Designing a minibinder for an actinomycete potassium uptake protein

This site posed a problem of mixed chemistry. Its helices and loops placed leucine, valine and tryptophan side chains beside charged and polar groups, so a binder had to cover oily surface without stranding groups that prefer water. The target was a potassium uptake protein from Actinomycetes, possibly a single domain of it, and the binder was a helical protein of 93 residues. All structures and binding effects described here were computed, and none was measured.

Target sequence: MRVVVAGAGNVGRSVARELLDNGHKVLLIEQLYRRYEPHTVPGADWLLADACELSAMEGAGIETADVLIAATGDDKSNLVVGLLAKSEFGVPRVVARINDIRNQWLFGQDWGIDVAVSTPGSLVAGIEGAIDVGHLVRLMTLRGAASS

Starting binder sequence: GLKERIKRVAKKFKGTEGMDLDELADRIMEEAEKVFEEFGLEEDEGFHALVALLMEIKEVNPKMKRRKFLRLAYKVWKRFKRFMKAKREAAAQ

Co-folded model of the target and the binder:
Amino acid sequence: MRVVVAGAGNVGRSVARELLDNGHKVLLIEQLYRRYEPHTVPGADWLLADACELSAMEGAGIETADVLIAATGDDKSNLVVGLLAKSEFGVPRVVARINDIRNQWLFGQDWGIDVAVSTPGSLVAGIEGAIDVGHLVRLMTLRGAASS
Amino acid sequence: GLKERIKRVAKKFKGTEGMDLDELADRIMEEAEKVFEEFGLEEDEGFHALVALLMEIKEVNPKMKRRKFLRLAYKVWKRFKRFMKAKREAAAQ
Repeated sequence: MRVVVAGAGNVGRSVARELLDNGHKVLLIEQLYRRYEPHTVPGADWLLADACELSAMEGAGIETADVLIAATGDDKSNLVVGLLAKSEFGVPRVVARINDIRNQWLFGQDWGIDVAVSTPGSLVAGIEGAIDVGHLVRLMTLRGAASS
Repeated sequence: GLKERIKRVAKKFKGTEGMDLDELADRIMEEAEKVFEEFGLEEDEGFHALVALLMEIKEVNPKMKRRKFLRLAYKVWKRFKRFMKAKREAAAQ
């Protein structure tokens, strides 16, 4: 499957590595130049861009993605990335990370978010429900509570 | 309080599901700005209020289809981002 991961911090990179290990094609989108480090996930395509901007997403060919994962450290960005992917590009499955549990109420299905999760293990389980059950259950097991 | 103010503002948008989305987004943001000023909301609180307002507007427009609502939400968010950027720049002068 083709998976787009918005945010290339520790969580985004960990998810990307596991997806690549399971044979998926991955694009990482990172807004911050200091976090744009393709050598840390050499099997992925990388894009330095703001995933909240429509023009950037058009240029990245997001309409071809099977799954978008909003995994930035900013909950506002994750919500906006998710709704943009669903509404403008028709991405079939949108998974969003919630960094602050107090923001969970923002992440309803009315916003185009299919799965919203507040921990790395829950994020993997949510991706599994949207992609491939067997491979992503292994991601959760291997990573445990190591991600944040 | 803020929650009741948001509900009152949203009622002004009943029956607007057929309206041009850019025009509707302009009107929504205009009302949202009044709420931000009245309650002294900073960016994070403003974003939460904006999400709450959009949800209430959806409730009073039950015929608005999901995709159209999401497109409206993105257009309103773009205006919110512009507004907060301008506000930060004005405070820095």

The binder initially faced the target with its third and fourth helices. Each variant was made from the best design up to that point, called the working design, and compared with it.

1. Replacing Gly1 with Ser, Leu2 with Arg and Trp77 with Leu gave a tighter predicted grip. Positions 1 and 2 made no lasting target contact before or after. In helix 4, Trp77 had rested against the target's Cys52 and Val80, whereas the smaller leucine met its Leu79. Binder Glu43 also gained a salt bridge to target Lys76, although binder Tyr74 lost touch with target Leu54. Position 77 was the likeliest cause, but no variant isolated it. All three replacements entered the working design.

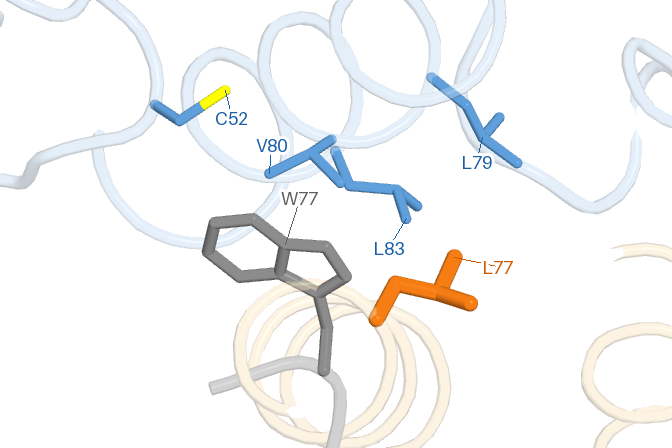
Trp77 to Leu near target Cys52, Leu79, Val80 and Leu83, with the old side chain gray, the new one orange and target residues blue. The close-ups each come from a single predicted structure, whose polar contacts are dashed; the text goes by what most predictions agree on, which may be fewer bonds.

2. Asp44 to Tyr, in helix 3, probably made a much worse binder, according to the prediction. The aspartate had formed a salt bridge with target Lys76, while tyrosine only grazed the target's Asp100, Arg102 and Asn103. The likely cost was trading a well-placed negative charge for a bulky ring with little to rest on. Asp44 was kept.

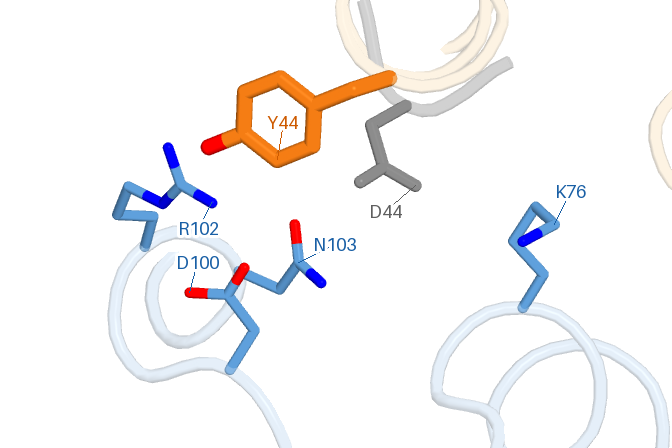
Asp44 to Tyr, with target Lys76, Asp100, Arg102 and Asn103.

3. With Tyr74 to Glu, predicted binding fell sharply. This helix 4 tyrosine had hydrogen-bonded to the backbone of target Cys52 while lying against target Val80 and Leu84. The variant could not be placed reliably, so its contacts were unknown, but a carboxylate would plausibly be a poor substitute for a ring on that nonpolar patch. Tyr74 stayed.

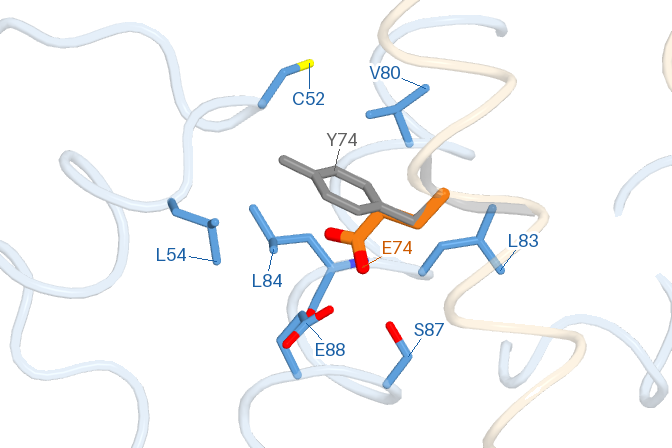
Tyr74 to Glu laid onto the earlier design's pose, with target Cys52, Val80 and Leu84.

4. Leu70 to Gly was expected to come out far behind the working design. From helix 4, leucine had covered the target's Leu83 and Trp111, whereas glycine merely brushed its Leu83 and Ser87. Binder Phe69 also lost contact with Trp111. Removing the side chain probably left a hydrophobic gap, and glycine may have weakened the helix too. Leu70 was retained.

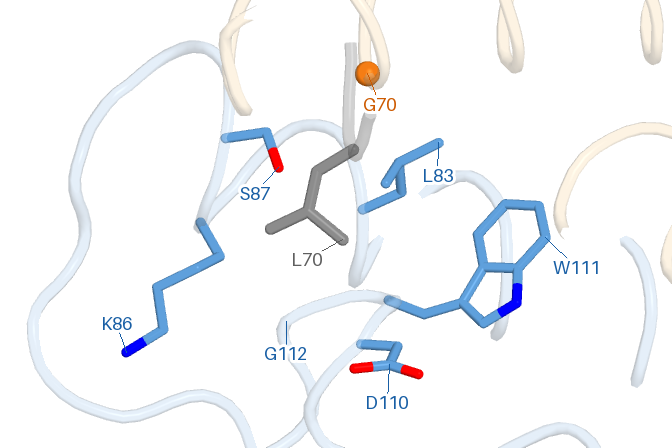
Leu70 to Gly, with target Leu83, Ser87 and Trp111.

5. Phe47 to Met, Met55 to Phe and Lys58 to Gly, all in helix 3, together loosened the modelled grip greatly. Methionine at 47 kept phenylalanine's contact with target Lys76 but lost target Leu106. Phenylalanine at 55 added target Trp105 to the existing Trp111 contact, and position 58 had no steady partner either way. The salt bridge from binder Asp44 to Lys76 also disappeared. No single replacement could be blamed, and none was kept.

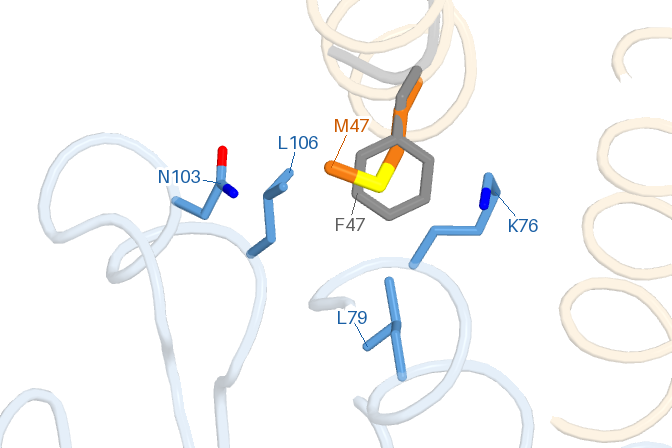
Phe47 to Met, with target Lys76, Leu79, Asn103 and Leu106.

6. Tyr74 to Ile was predicted to make a much poorer binder. No dependable placement emerged for this variant. Isoleucine is hydrophobic, but it lacks the reach and hydroxyl that let tyrosine cover target Val80 and Leu84 while bonding to the Cys52 backbone. Oiliness alone was apparently insufficient, and the tyrosine remained.

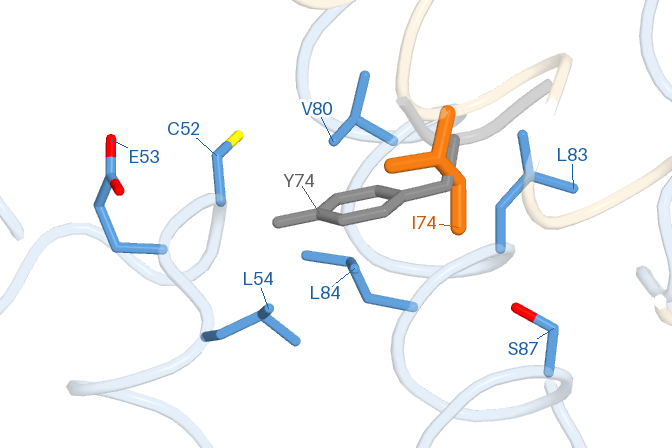
Tyr74 to Ile, with target Cys52, Val80, Leu83 and Leu84.

7. When Phe47 to His, Leu70 to Gln and Tyr74 to His were combined, computed binding went down. His47 still touched target Lys76 but not Leu106. Gln70 gave up target Trp111, lay against Leu83 and Ser87, and hydrogen-bonded to the Gln109 backbone. His74 lost the target's Cys52 and Val80, but touched its Leu54 and Leu84 and hydrogen-bonded to its Glu88. The new polar bonds apparently did not repay the lost contacts, though individual effects could not be separated. The set was discarded.

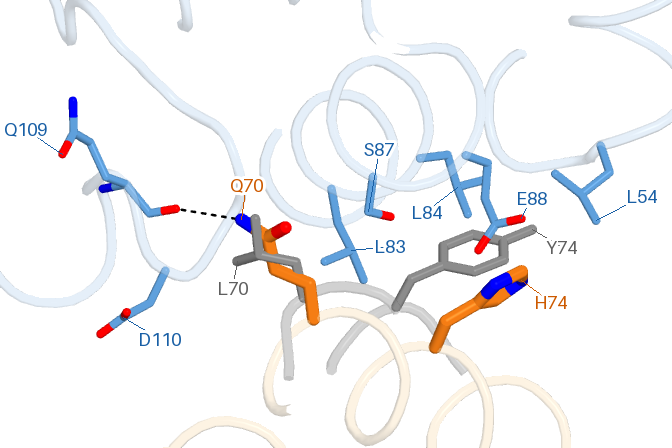
Tyr74 to His and Leu70 to Gln, with target Leu54, Leu83, Leu84, Ser87, Glu88 and Gln109.

8. The prediction put Arg71 to Trp far behind the working design. This helix 4 arginine had lain along target Ser87 and Glu88, forming a salt bridge with the latter. The variant's position on the target was uncertain. A rigid, neutral indole could not reproduce the charge pair and may have been too bulky for this polar edge. Arg71 stayed.

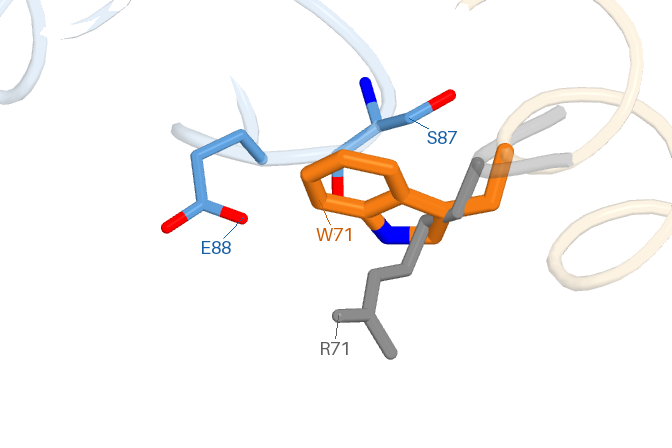
Arg71 to Trp, with target Ser87 and Glu88.

9. Changing the binder's Leu54 to Tyr, in helix 3, weakened its predicted grip. Both side chains touched target Trp111. Around them, binder Phe69 lost that tryptophan, binder Leu77 gained it, and binder Leu70 reached target Gly112. The larger ring may have disturbed the fit around Trp111, although the contacts offered no clear explanation. Leucine was kept.

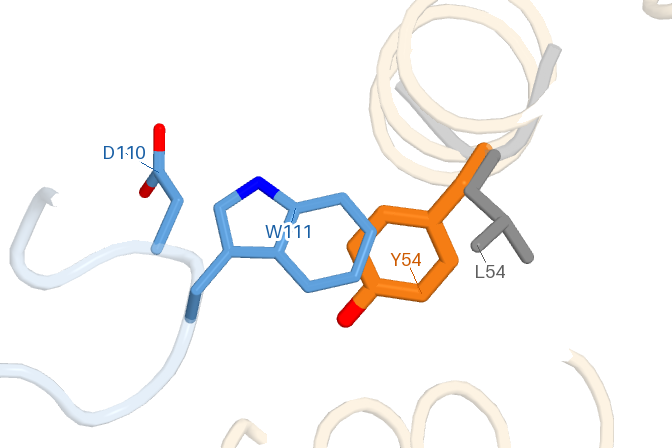
Binder Leu54 to Tyr, with target Asp110 and Trp111.

10. Phe69 to Trp, in helix 4, was computed to be roughly neutral. Either ring rested against target Trp111, and the larger one found no additional partner. The position seemed to tolerate extra aromatic bulk without profiting from it, so Phe69 remained.

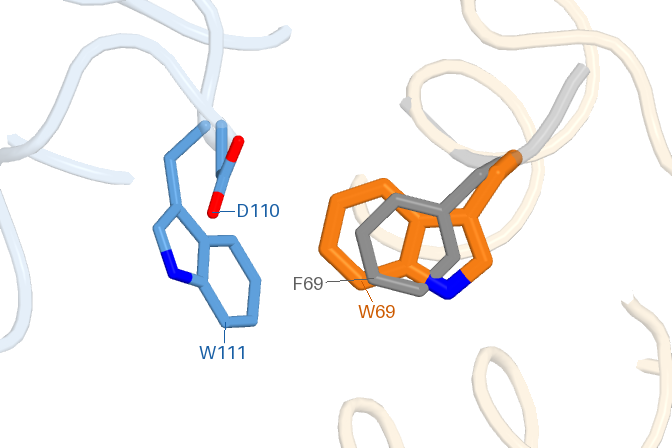
Phe69 to Trp, with target Asp110 and Trp111.

11. With Lys78 to Ser, in helix 4, predicted binding went up. Lysine had formed a salt bridge with target Glu53, and serine made no lasting contact. However, binder Arg82 took over that bridge, and binder Tyr74 regained a hydrogen bond to the backbone of target Leu54. The shorter side chain may have let its neighbours settle more favorably. Ser78 joined the working design.

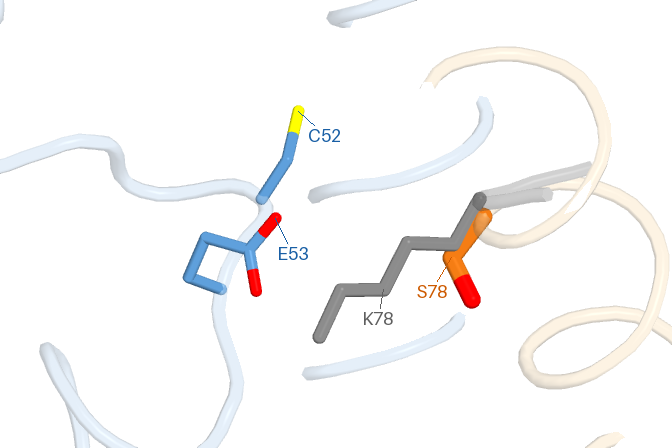
Lys78 to Ser, with target Cys52 and Glu53.

12. Lys81 to Leu was expected to finish ahead of the working design. This helix 4 lysine had touched the target's Cys52 and Val80, with a salt bridge to its Asp74 and a hydrogen bond to its Ser77. Leucine surrendered the polar bonds and nestled against target Val80 and Lys76. It probably suited the valine and the hydrocarbon stem of Lys76, while avoiding a positive charge near that lysine. Leu81 was carried forward.

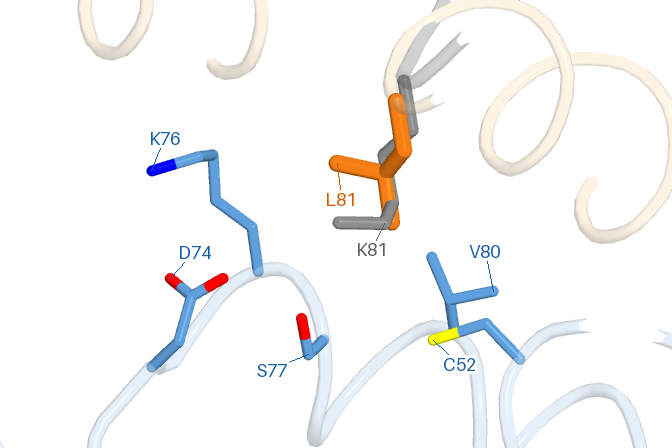
Lys81 to Leu, with target Cys52, Asp74, Lys76, Ser77 and Val80.

13. Lys34 to Glu, His48 to Lys and Arg66 to Lys left the modelled grip about as tight as before. Position 34, in helix 2, had no steady target contact in either form. In helix 3, Lys48 retained histidine's contact with target Trp105 but lost Leu106 and the hydrogen bond to Asn103. In helix 4, Lys66 preserved arginine's bond to the target's Gln109 backbone. These positions appeared tolerant, though opposing effects could have cancelled. None of the replacements was adopted.

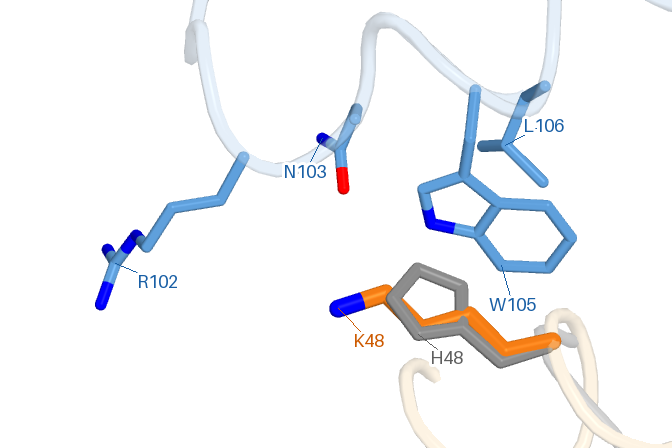
His48 to Lys, with target Asn103, Trp105 and Leu106.

14. Arg82 to Ala, in helix 4, was probably a neutral change, by the prediction. Alanine lost the salt bridge to target Glu53 and made no lasting contact of its own. That charge pair evidently contributed little, perhaps because water competed well for both partners. The working design kept Arg82.

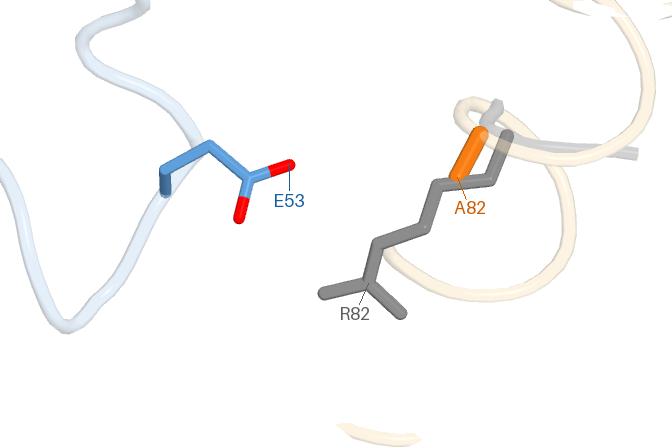
Arg82 to Ala, with target Glu53.

15. After Lys75 to His, in helix 4, computed binding stayed about where it was. Lysine had only skimmed target Glu88, whereas histidine hydrogen-bonded to it. The new bond may simply have displaced an equally good one to water. Lys75 was retained.

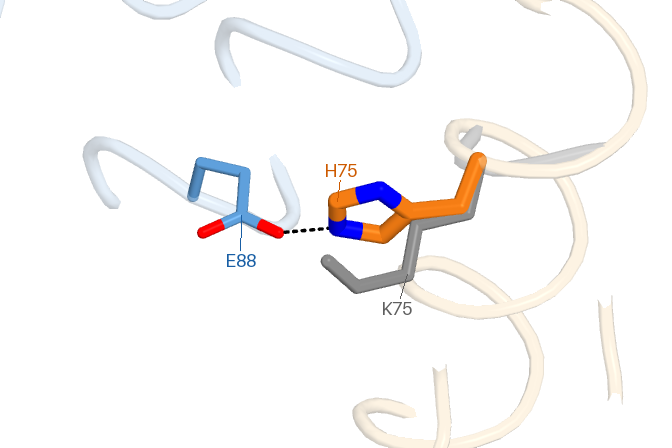
Lys75 to His, with target Glu88.

16. Phe47 to Ile was predicted to fall far behind the working design. The phenylalanine ring had spanned the target's Lys76, Leu79, Val80 and Leu106, and the variant could not be positioned with confidence. A short, branched side chain probably could not cover that breadth. This agreed with the loss of Leu106 contact when methionine or histidine stood here, although those variants carried other replacements. Phe47 stayed.

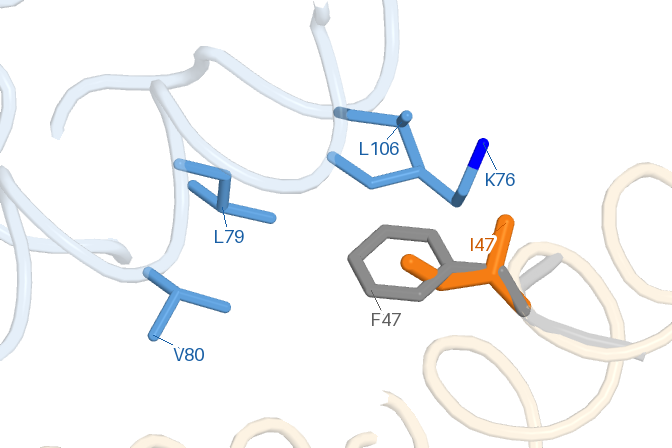
Phe47 to Ile laid onto the earlier design's pose, with target Lys76, Leu79, Val80 and Leu106.

The best design overall was variant 12, carrying Gly1 to Ser, Leu2 to Arg, Trp77 to Leu, Lys78 to Ser and Lys81 to Leu. It was predicted to bind far better than the starting design, with a confidently modelled interface.

Final binder sequence: SRKERIKRVAKKFKGTEGMDLDELADRIMEEAEKVFEEFGLEEDEGFHALVALLMEIKEVNPKMKRRKFLRLAYKVLSRFLRFMKAKREAAAQ

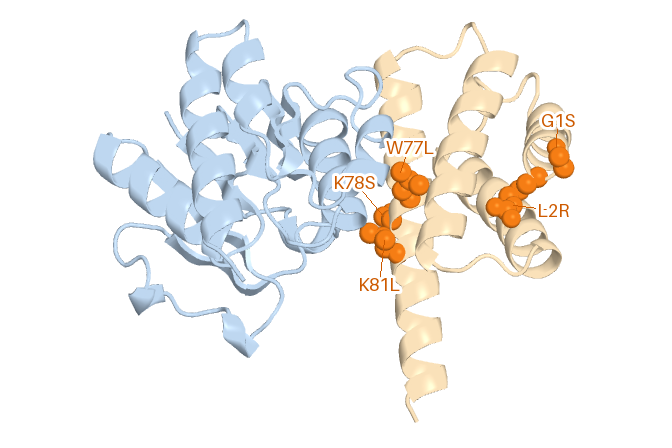
The final complex, with the target pale blue, the binder pale orange and side chains that differ from the start shown as orange spheres.

For this target, the predictions favored a closely fitted hydrophobic core. On the binder, that meant a broad phenylalanine at 47 across the target's Leu79, Val80 and Leu106, and a tyrosine at 74 covering its Val80 and Leu84 while bonding to nearby backbone. Target Trp111 was surrounded by binder Val51, Leu54, Met55, Phe69, Leu70 and Ala73, with leucine preferred at 54 and 70 and either aromatic ring tried accepted at 69. Further along helix 4, a small serine at 78 and a nonpolar leucine at 81 were favored over lysines.

Charge appeared valuable in particular places: an acid at binder position 44 facing target Lys76, and an arginine at 71 facing target Glu88. The bridge from binder Arg82 to target Glu53 and an added hydrogen bond from position 75 mattered little. The predictions argued against putting bulky rings at 44, 54 or 71, stripping the side chain from 70, or exchanging the rings at 47 and 74 for shorter branched or polar side chains.